# Editing a minibinder against a Moumouvirus ankyrin repeat protein

The target is an ankyrin repeat protein from Moumouvirus.

Target sequence: MEEYIITPQFLNEIFNNNDTNKFYKLIISKIDRCDFDNILTWCKKYDNTNFNNILFDAFNNKDILIGNNILNHCVKISYQKLIEFMIEHVLNSKQCLRLFHYCCDYGNIEPIKLLLKRGIDINHENCKIFDIACRNQNPEILKLLLDHGLHIDYNNDNIKSGITFIIRMKNIGIIKLFLSYGIDFSFLNKISQKERITREEEIINILQDHGVYMSKIYKLLF

Starting binder: SLRMILLLLMLANGEKITKEDVKDAREEFKEFKREFREYMRDLKKEFDEEGDDEGYRHRAKRYRKNFRKLERDFKKEMKILRKELQ

Predicted starting complex, target first:
């Protein structure tokens, strides 16, 4: 059974008629990515125990292979029940890290809390997750990372990239968050050392009043 | 960028800026734009190795939106600097 015409009417009939056998044959058949994404969206919306068990068991038994597109779509639509099941029973550590990256991209906080509780290595890939979270400008995710042992190494390109991005965007709320965790901005002196920089009391006062450590840039003005 | 922020603060303090300062700020943004394009190429290569077209499209959309905001801000800031040079 590899050739289904998947319309809203077709899915509605399967779900309304409680046709679990047809549903199982559908989800293990050869379907294109867009149609499978639509099936997942319907499963989340319908939220029926029998269909959920069939779907989740199919993932757990590897009747359906988990690609990046499935992880991305589950996070995009916030299919929390399936995400939690996959974290607990299906995904390996590499897939959990990829799921974590998607959660940061979409700002989906609840799976992040679960992944952190289960001890995901947030320092993996040279703390890449920090740069991703900075570029999404999500202070709650950043706070979770900082609370769970993010390794702040000012020679780390992802740490520098994320902090530099937040400053370029002038995101005062996140700058204050970083200051409250003792983050030191002095590495920026090396970035600006080749540039002509004129001392500015207002920005320096704002940054210093909030514990920002750009003092080396300040001293390089003359 | 940092140079633009410092120049705007110079103006707020009544300090004089030069045509060279404005030129340097423009060159800094050109370099940042080049760095952004290189960053996006590296990002696409990473996602291509993972076979993750949709993941790339979503993250790239976010990062381009961020850059467009920085571009808009830069254009506004340059207008301020140019008016001060008259």
């Amino acid at each position: 059974m590899e050739e289904y015409i998947i319309t809203p009417q077709f899915l509605n009939e399967i779900f309304n008629n409680n046709d679990t056998n047809k549903f199982y044959k559908l989800i293990i058949s050869k379907i294109d990515r867009c149609d499978f994404d639509n099936i997942l969206t319907w499963c989340k919306k319908y939220d029926n125990t029998n269909f959920n068990n069939i779907l989740f068991d199919a993932f757990n038994n590897k009747d359906i292979l988990i690609g990046n597109n499935i992880l991305n779509h589950c996070v995009k639509i916030s299919y929390q029940k399936l995400i939690e099941f996959m974290i607990e029973h299906v995904l390996n550590s590499k897939q959990c890290l990829r799921l974590f990256h998607y959660c940061c991209d979409y700002g989906n906080i609840e799976p992040i809390k679960l992944l952190l509780k289960r001890g995901i290595d947030i320092n993996h890939e040279n703390c890449k997750i920090f740069d991703i979270a900075c570029r999404n400008q999500n202070p709650e995710i950043l706070k979770l990372l900082l609370d769970h042992g993010l390794h702040i190494d000012y020679n780390n390109d992802n740490i520098k990239s994320g902090i530099t991005f937040i400053i370029r965007m002038k995101n005062i709320g996140i700058i204050k968050l970083f200051l409250s965790y003792g983050i030191d901005f002095s590495f920026l002196n090396k970035i600006s050392q080749k540039e002509r920089i004129t001392r500015e009391e207002e920005i320096i006062n704002i940054l210093q009043d909030h514990g920002v450590y750009m003092s080396k840039i300040y001293k390089l003005l003359f | 960028s940092l140079r633009m922020i410092l120049l705007l603060l110079m103006l707020a303090n009544g300090e004089k800026i030069t045509k060279e300062d404005v030129k340097d700020a423009r060159e800094e943004f050109k370099e940042f734009k080049r760095e952004f394009r290189e960053y996006m190429r590296d990002l696409k290569k990473e996602f291509d190795e993972e076979g993750d077209d949709e993941g790339y499209r979503h993250r790239a959309k976010r990062y381009r939106k961020n850059f467009r905001k920085l571009e808009r801000d830069f254009k506004k800031e340059m207008k301020i600097l140019r008016k001060e040079l008259q």

All structures and binding effects here are computed rather than measured, so they may be mistaken.

Trial 1. L2W/R3E/D52L ranks far worse than the starting design, our first baseline. Binder L2 originally rests on target I167, R3 only grazes target R196, and loop residue D52 touches target N68 and hydrogen bonds to Y102. Leucine cannot make that bond, and tryptophan may crowd the first helix, but the variant has no reliable pose to check this against.

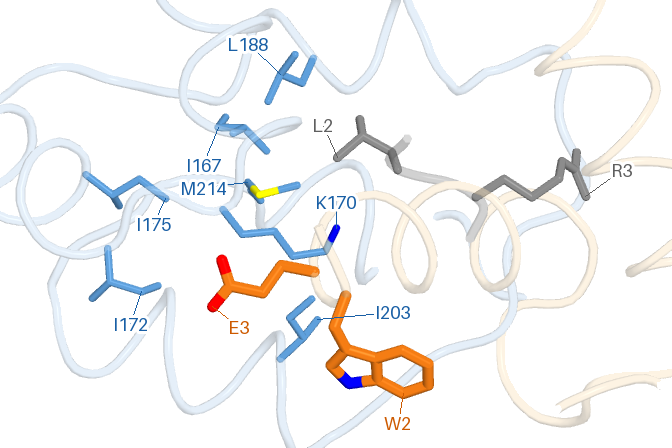
L2W and R3E overlaid on the baseline pose near target I167 and I203, with old side chains gray, new ones orange and target residues blue. These views use one predicted model apiece and draw its polar contacts as dashes; some don't hold up in repeat predictions, and the text doesn't count them.

Trial 2. F32Y/Y39W/E77L also scores far below the baseline. Binder F32 lies against target R168, Y39 hydrogen bonds to target D131 and leans on R135, and E77 forms a salt bridge with target K170. The edits remove Y39's hydroxyl and E77's charge, either of which could matter, though the new complex is too uncertain to interpret.

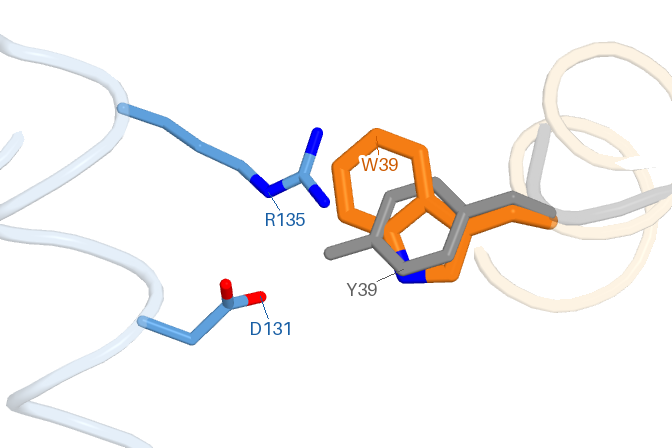
Y39W overlaid on the baseline pose beside target D131 and R135.

Trial 3. With L6F/R62K, predicted binding is stronger, and both edits enter the baseline. In the first helix, leucine 6 reaches target I203, while phenylalanine reaches I204 too, plausibly covering more nonpolar surface. In the third helix, K62 keeps arginine's hydrogen bond to target N136, nestles against that residue and adds a bond to the D105 backbone. Either edit could be responsible.

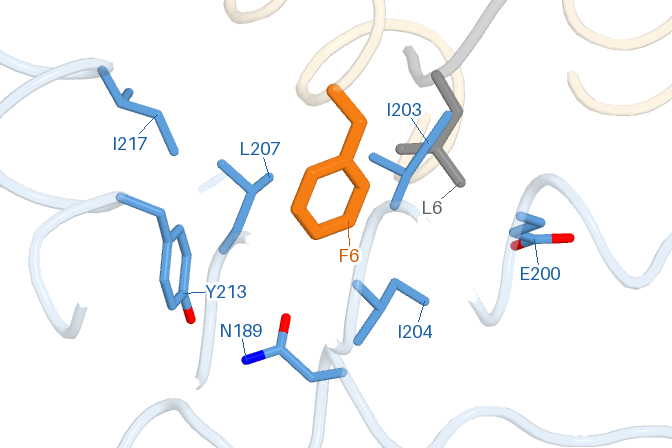
L6F beside target I203 and I204.

Trial 4. E50I/R59E is expected to reduce affinity sharply. In the baseline, binder E50 pairs with target R98 and hydrogen bonds to N68 through its backbone, while R59 pairs with target D105 and touches I132. No dependable pose emerges, but the chemistry suggests a cause: neither salt bridge can survive, and E59 would put acid against acid.

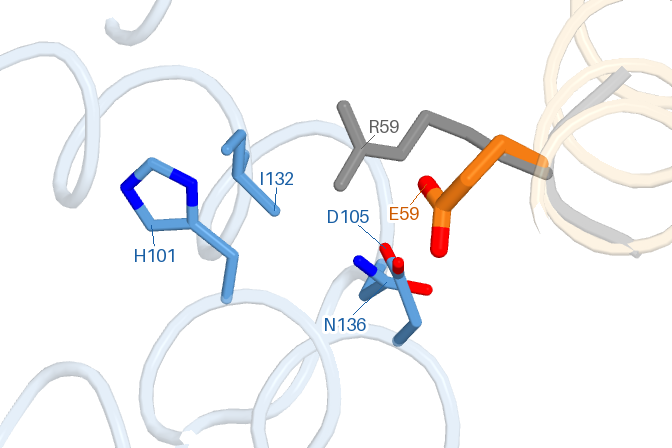
R59E overlaid on the baseline pose near target D105 and I132.

Trial 5. D52E/H58N ranks far worse. Binder D52 hydrogen bonds to target Y102, and H58 lies against target D105 and Y106, bonding to the D105 backbone. A longer acid and a smaller, ringless amide may not fit this geometry, although the variant's placement is too doubtful to tell.

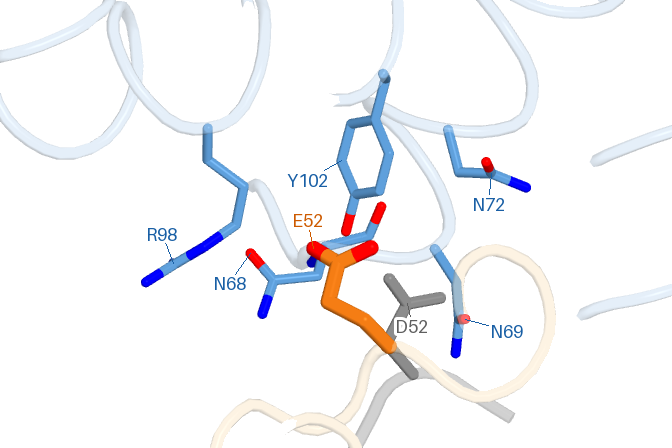
D52E overlaid on the baseline pose near target N68 and Y102.

Trial 6. Predicted binding is much weaker for D24F/E46N. Both positions are in the second helix, where D24 has no lasting target contact and E46 forms a salt bridge with target K128. Losing that charge is a plausible cause, but without a trustworthy pose, an effect of the new phenylalanine cannot be excluded.

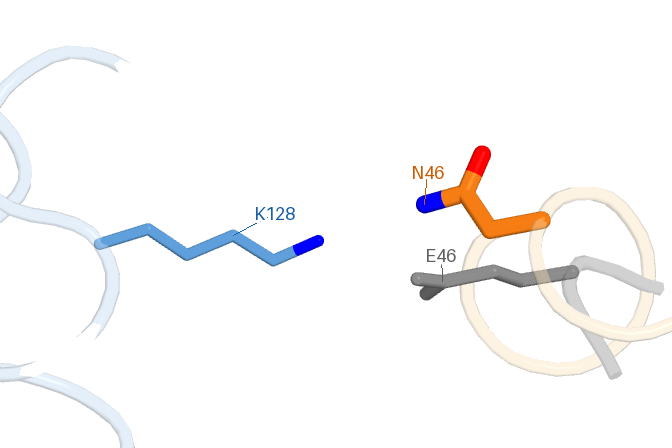
E46N beside target K128.

Trial 7. M10R/N13R/F32E scores above the baseline and replaces it. Binder N13 hardly reaches target K216, whereas R13 pairs with target E202 and lies on I206. E32 keeps phenylalanine's contact with target R168 and adds a salt bridge, while binder D73 gains one with target K170. These pairings may outweigh an apparent cost at position 10, where methionine's contact with target I203 gives way to an arginine near the like-charged R199.

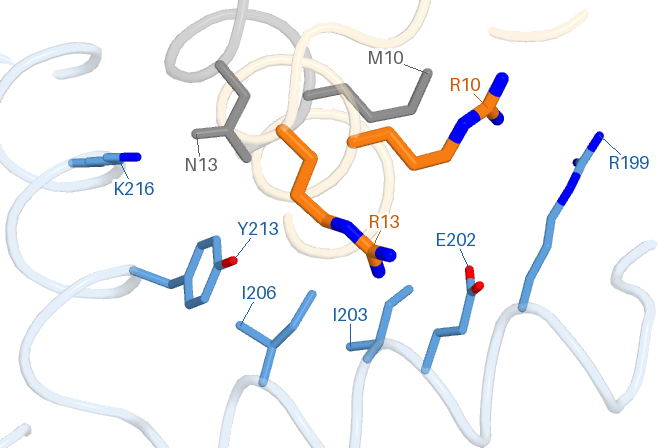
N13R and M10R near target R199, E202, I203 and I206.

Trial 8. Y39F/E50Q ranks about level with the baseline, which stays. Binder Y39 only brushes target D131 and R135 in this baseline, and F39 settles against R135. Q50 trades the salt bridge with target R98 for a hydrogen bond and keeps its backbone bond to N68. Both swaps seem tolerable, unless their effects cancel.

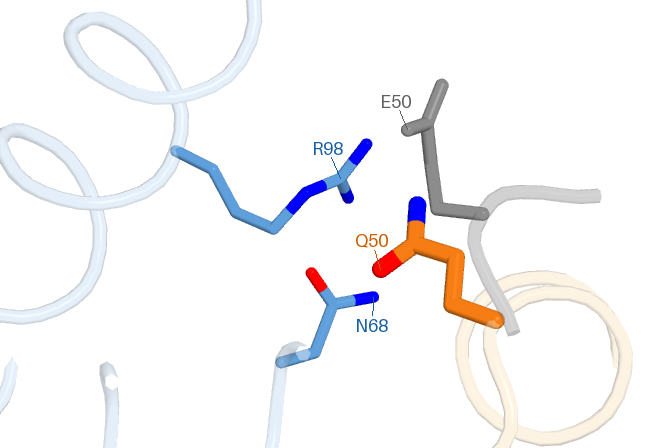
E50Q beside target N68 and R98.

Trial 9. R13L/E77G is expected to reduce affinity. Binder L13 loses the salt bridge to target E202 and keeps only a faint contact with I206. G77 gives up the bridge to target K170, and glycine also tends to destabilize helices. Any of these could contribute.

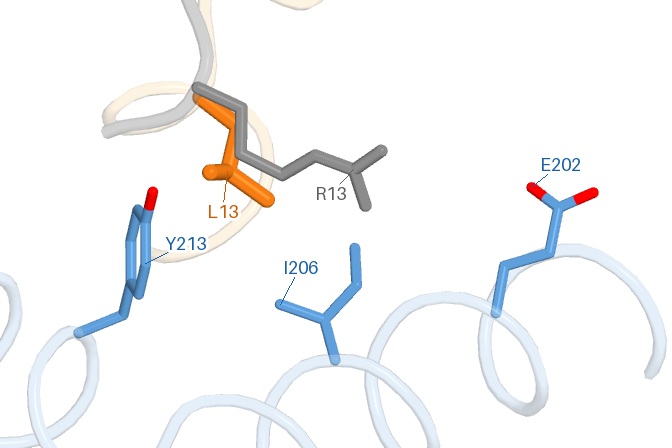
R13L near target E202 and I206.

Trial 10. E32M/E46K falls far below the baseline in score. Binder M32 still touches target R168 but cannot pair with its charge, and K46 turns attraction to target K128 into repulsion. Binder E77 loses its bridge to target K170 as well. Together, these losses suggest that the target's basic residues favor acidic partners.

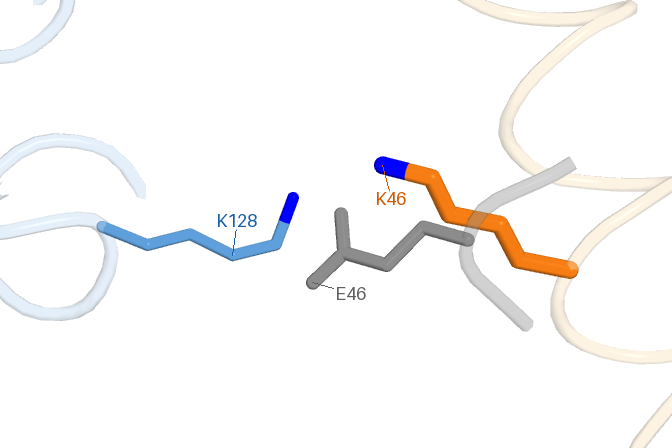
E46K beside target K128.

Trial 11. H58Q/L70V ranks worse. Binder Q58 hydrogen bonds to target Y106 but loses histidine's hold on D105. The shorter V70 keeps leucine's contact with target R168 and no longer reaches M169. The whole binder also shifts, so the cost may extend beyond these third-helix positions.

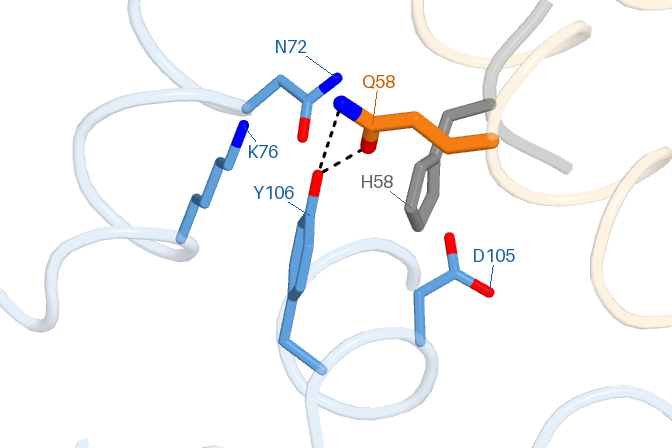
H58Q near target D105 and Y106.

Trial 12. I5Q/K76Y gives weaker predicted binding. Binder I5 sits against target I167 and R168, while Q5 instead touches K170 and hydrogen bonds to H210. Neither lysine nor tyrosine at binder position 76 makes a steady contact here. Perhaps the new bond does not repay the lost nonpolar packing, which includes binder L2 leaving target T164.

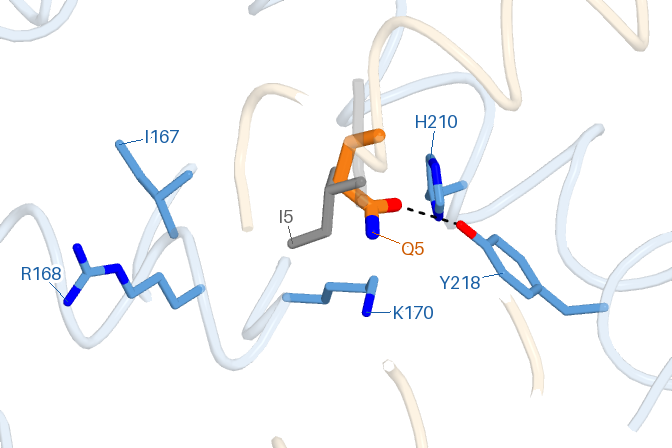
I5Q among target I167, R168, K170 and H210.

Trial 13. L70F/E77I scores far below the baseline. Binder L70 fits against target R168 and M169, but the larger F70 holds neither. I77 finds target L221 at the expense of the K170 salt bridge. Since valine at 70 also loses contact, leucine's shape may matter more than hydrophobicity alone.

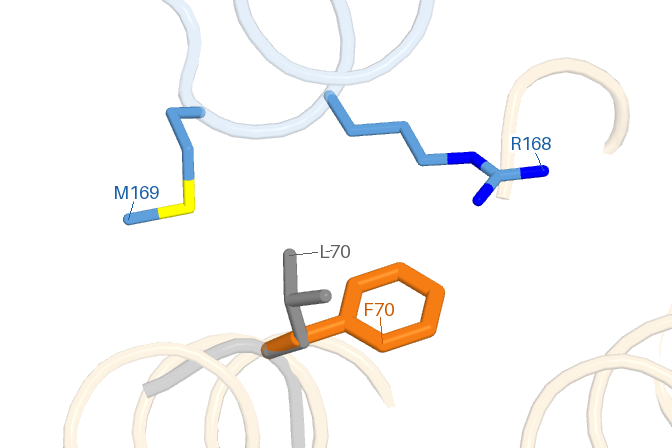
L70F near target R168 and M169.

Trial 14. L9A/N66D is expected to enhance affinity, and it becomes the baseline. Binder A9 keeps leucine's contact with target I206, while nearby I5, F6 and L8 gain contacts with target L207, I206 and H210, respectively. The smaller residue may let the first helix settle more snugly. D66 stays against target F165 and M169 but loses asparagine's hydrogen bond to the R135 backbone, and binder K62 loses its hydrogen bonds too. The contacts show no clear benefit from the aspartate itself.

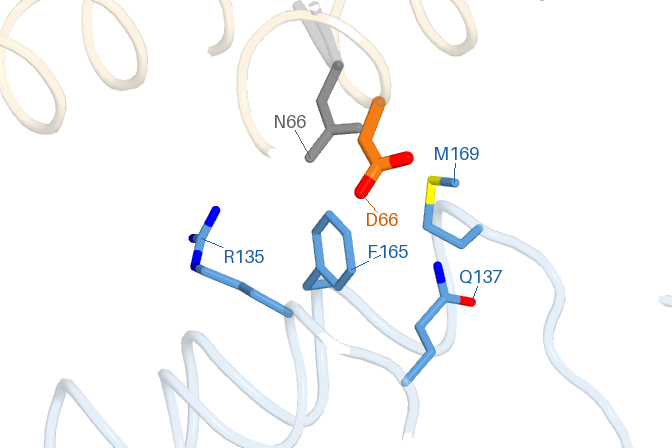
N66D near target R135, F165 and M169.

Trial 15. A9L/R10M/E32F, which restores three starting residues, ranks far worse. Binder L9 spreads from target I206 to D209 and Y213, while binder A12 loses D209, as though leucine props the helix away. M10 escapes the like-charged target K194 but loses arginine's contact with E195. F32 still touches target R168, without the salt bridge. The drop cannot be assigned to any one reversal.

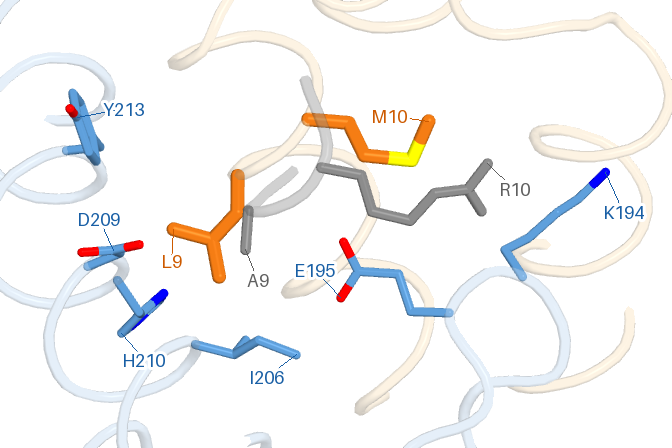
A9L and R10M near target K194, E195, I206 and D209.

Trial 16. For G51Y/R59Y, predicted binding is much weaker. Binder G51 makes a backbone hydrogen bond to target N69 that Y51 lacks, possibly because this loop needs glycine's flexibility. Y59 touches target H101 and D105 and bonds to the H101 backbone, but gives up arginine's D105 salt bridge and I132 contact.

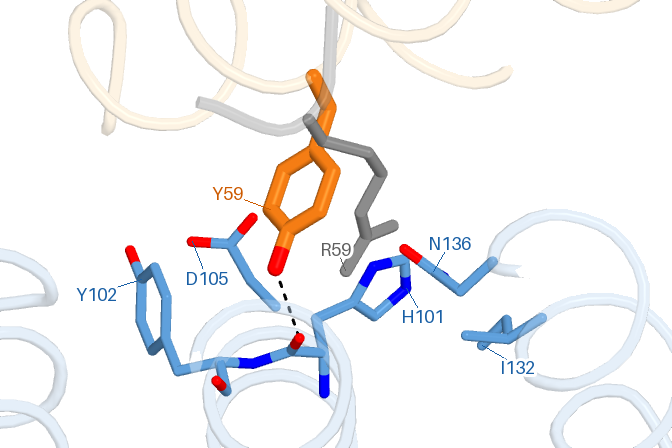
R59Y among target H101, D105 and I132.

Trial 17. A9E/F47W scores below the baseline. Binder E9 still touches target I206 but brings a negative charge close to D209, and binder A12 again loses that residue. In the second helix, W47 rests on target Y102, which phenylalanine scarcely reaches. Repulsion or crowding at position 9 may outweigh that added contact.

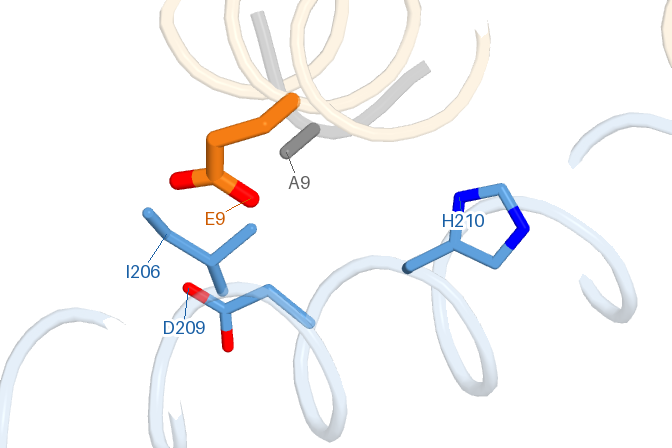
A9E near target I206 and D209.

Trial 18. R59M/Y63S ranks far worse. Binder M59 touches target D105 without arginine's salt bridge and loses I132, while the small S63 gives up tyrosine's contact with target R135. The binder shifts and several first-helix contacts disappear, suggesting that these third-helix residues help position the rest.

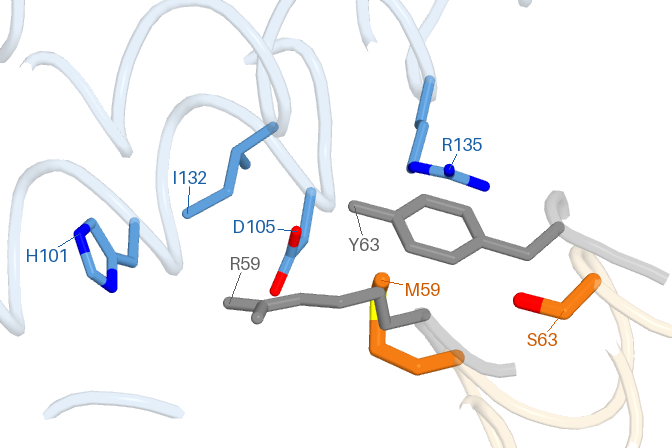
R59M and Y63S near target D105, I132 and R135.

The best design comes from trial 14 and carries L6F/L9A/M10R/N13R/F32E/R62K/N66D. It ranks far better than the start, and its interface is predicted with confidence.

Final binder: SLRMIFLLARLARGEKITKEDVKDAREEFKEEKREFREYMRDLKKEFDEEGDDEGYRHRAKKYRKDFRKLERDFKKEMKILRKELQ

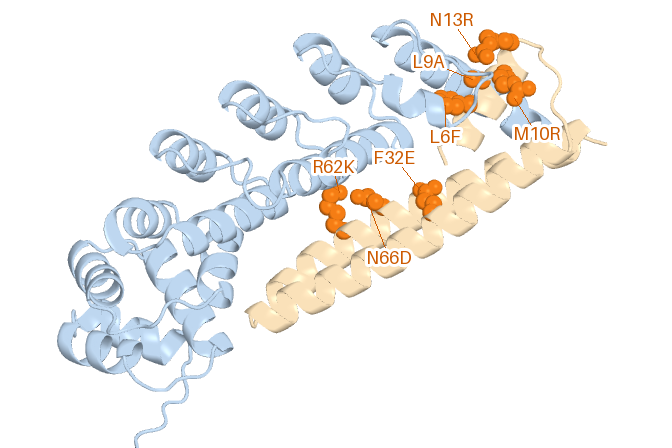
The final complex, with the target pale blue, the binder pale orange and side chains that differ from the start as orange spheres.

So what does this target want? No edit is tested alone, so the preferences are inferred. Along the binder's first helix, the predictions favor nonpolar side chains: L2 on target I167 and I191, I5 on L207, F6 on I197 and I206, and a small alanine at 9 against I206. Binder R13 adds positive charge, pairing with target E195 and D209 in the final model.

Across the other helices, they favor matched charges: binder E32 with target R168, E46 with R98 and K128, D73 with K170, and R59 with D105. Every variant that replaces R59, E46 or E77 ranks worse, though E77 finally hydrogen bonds to target H210 rather than pairing with K170. Binder position 50 appears to accept glutamate or glutamine beside target R98, and position 39 tyrosine or phenylalanine beside R135.

The predictions also favor keeping the binder's G51 and D52 loop against target N69 and Y102, H58 on D105 and Y106, Y63 on R135, and L70 on R168 and M169. They argue against bulk or negative charge at binder position 9, lysine facing target K128, and giving up a salt bridge for extra hydrophobic contact.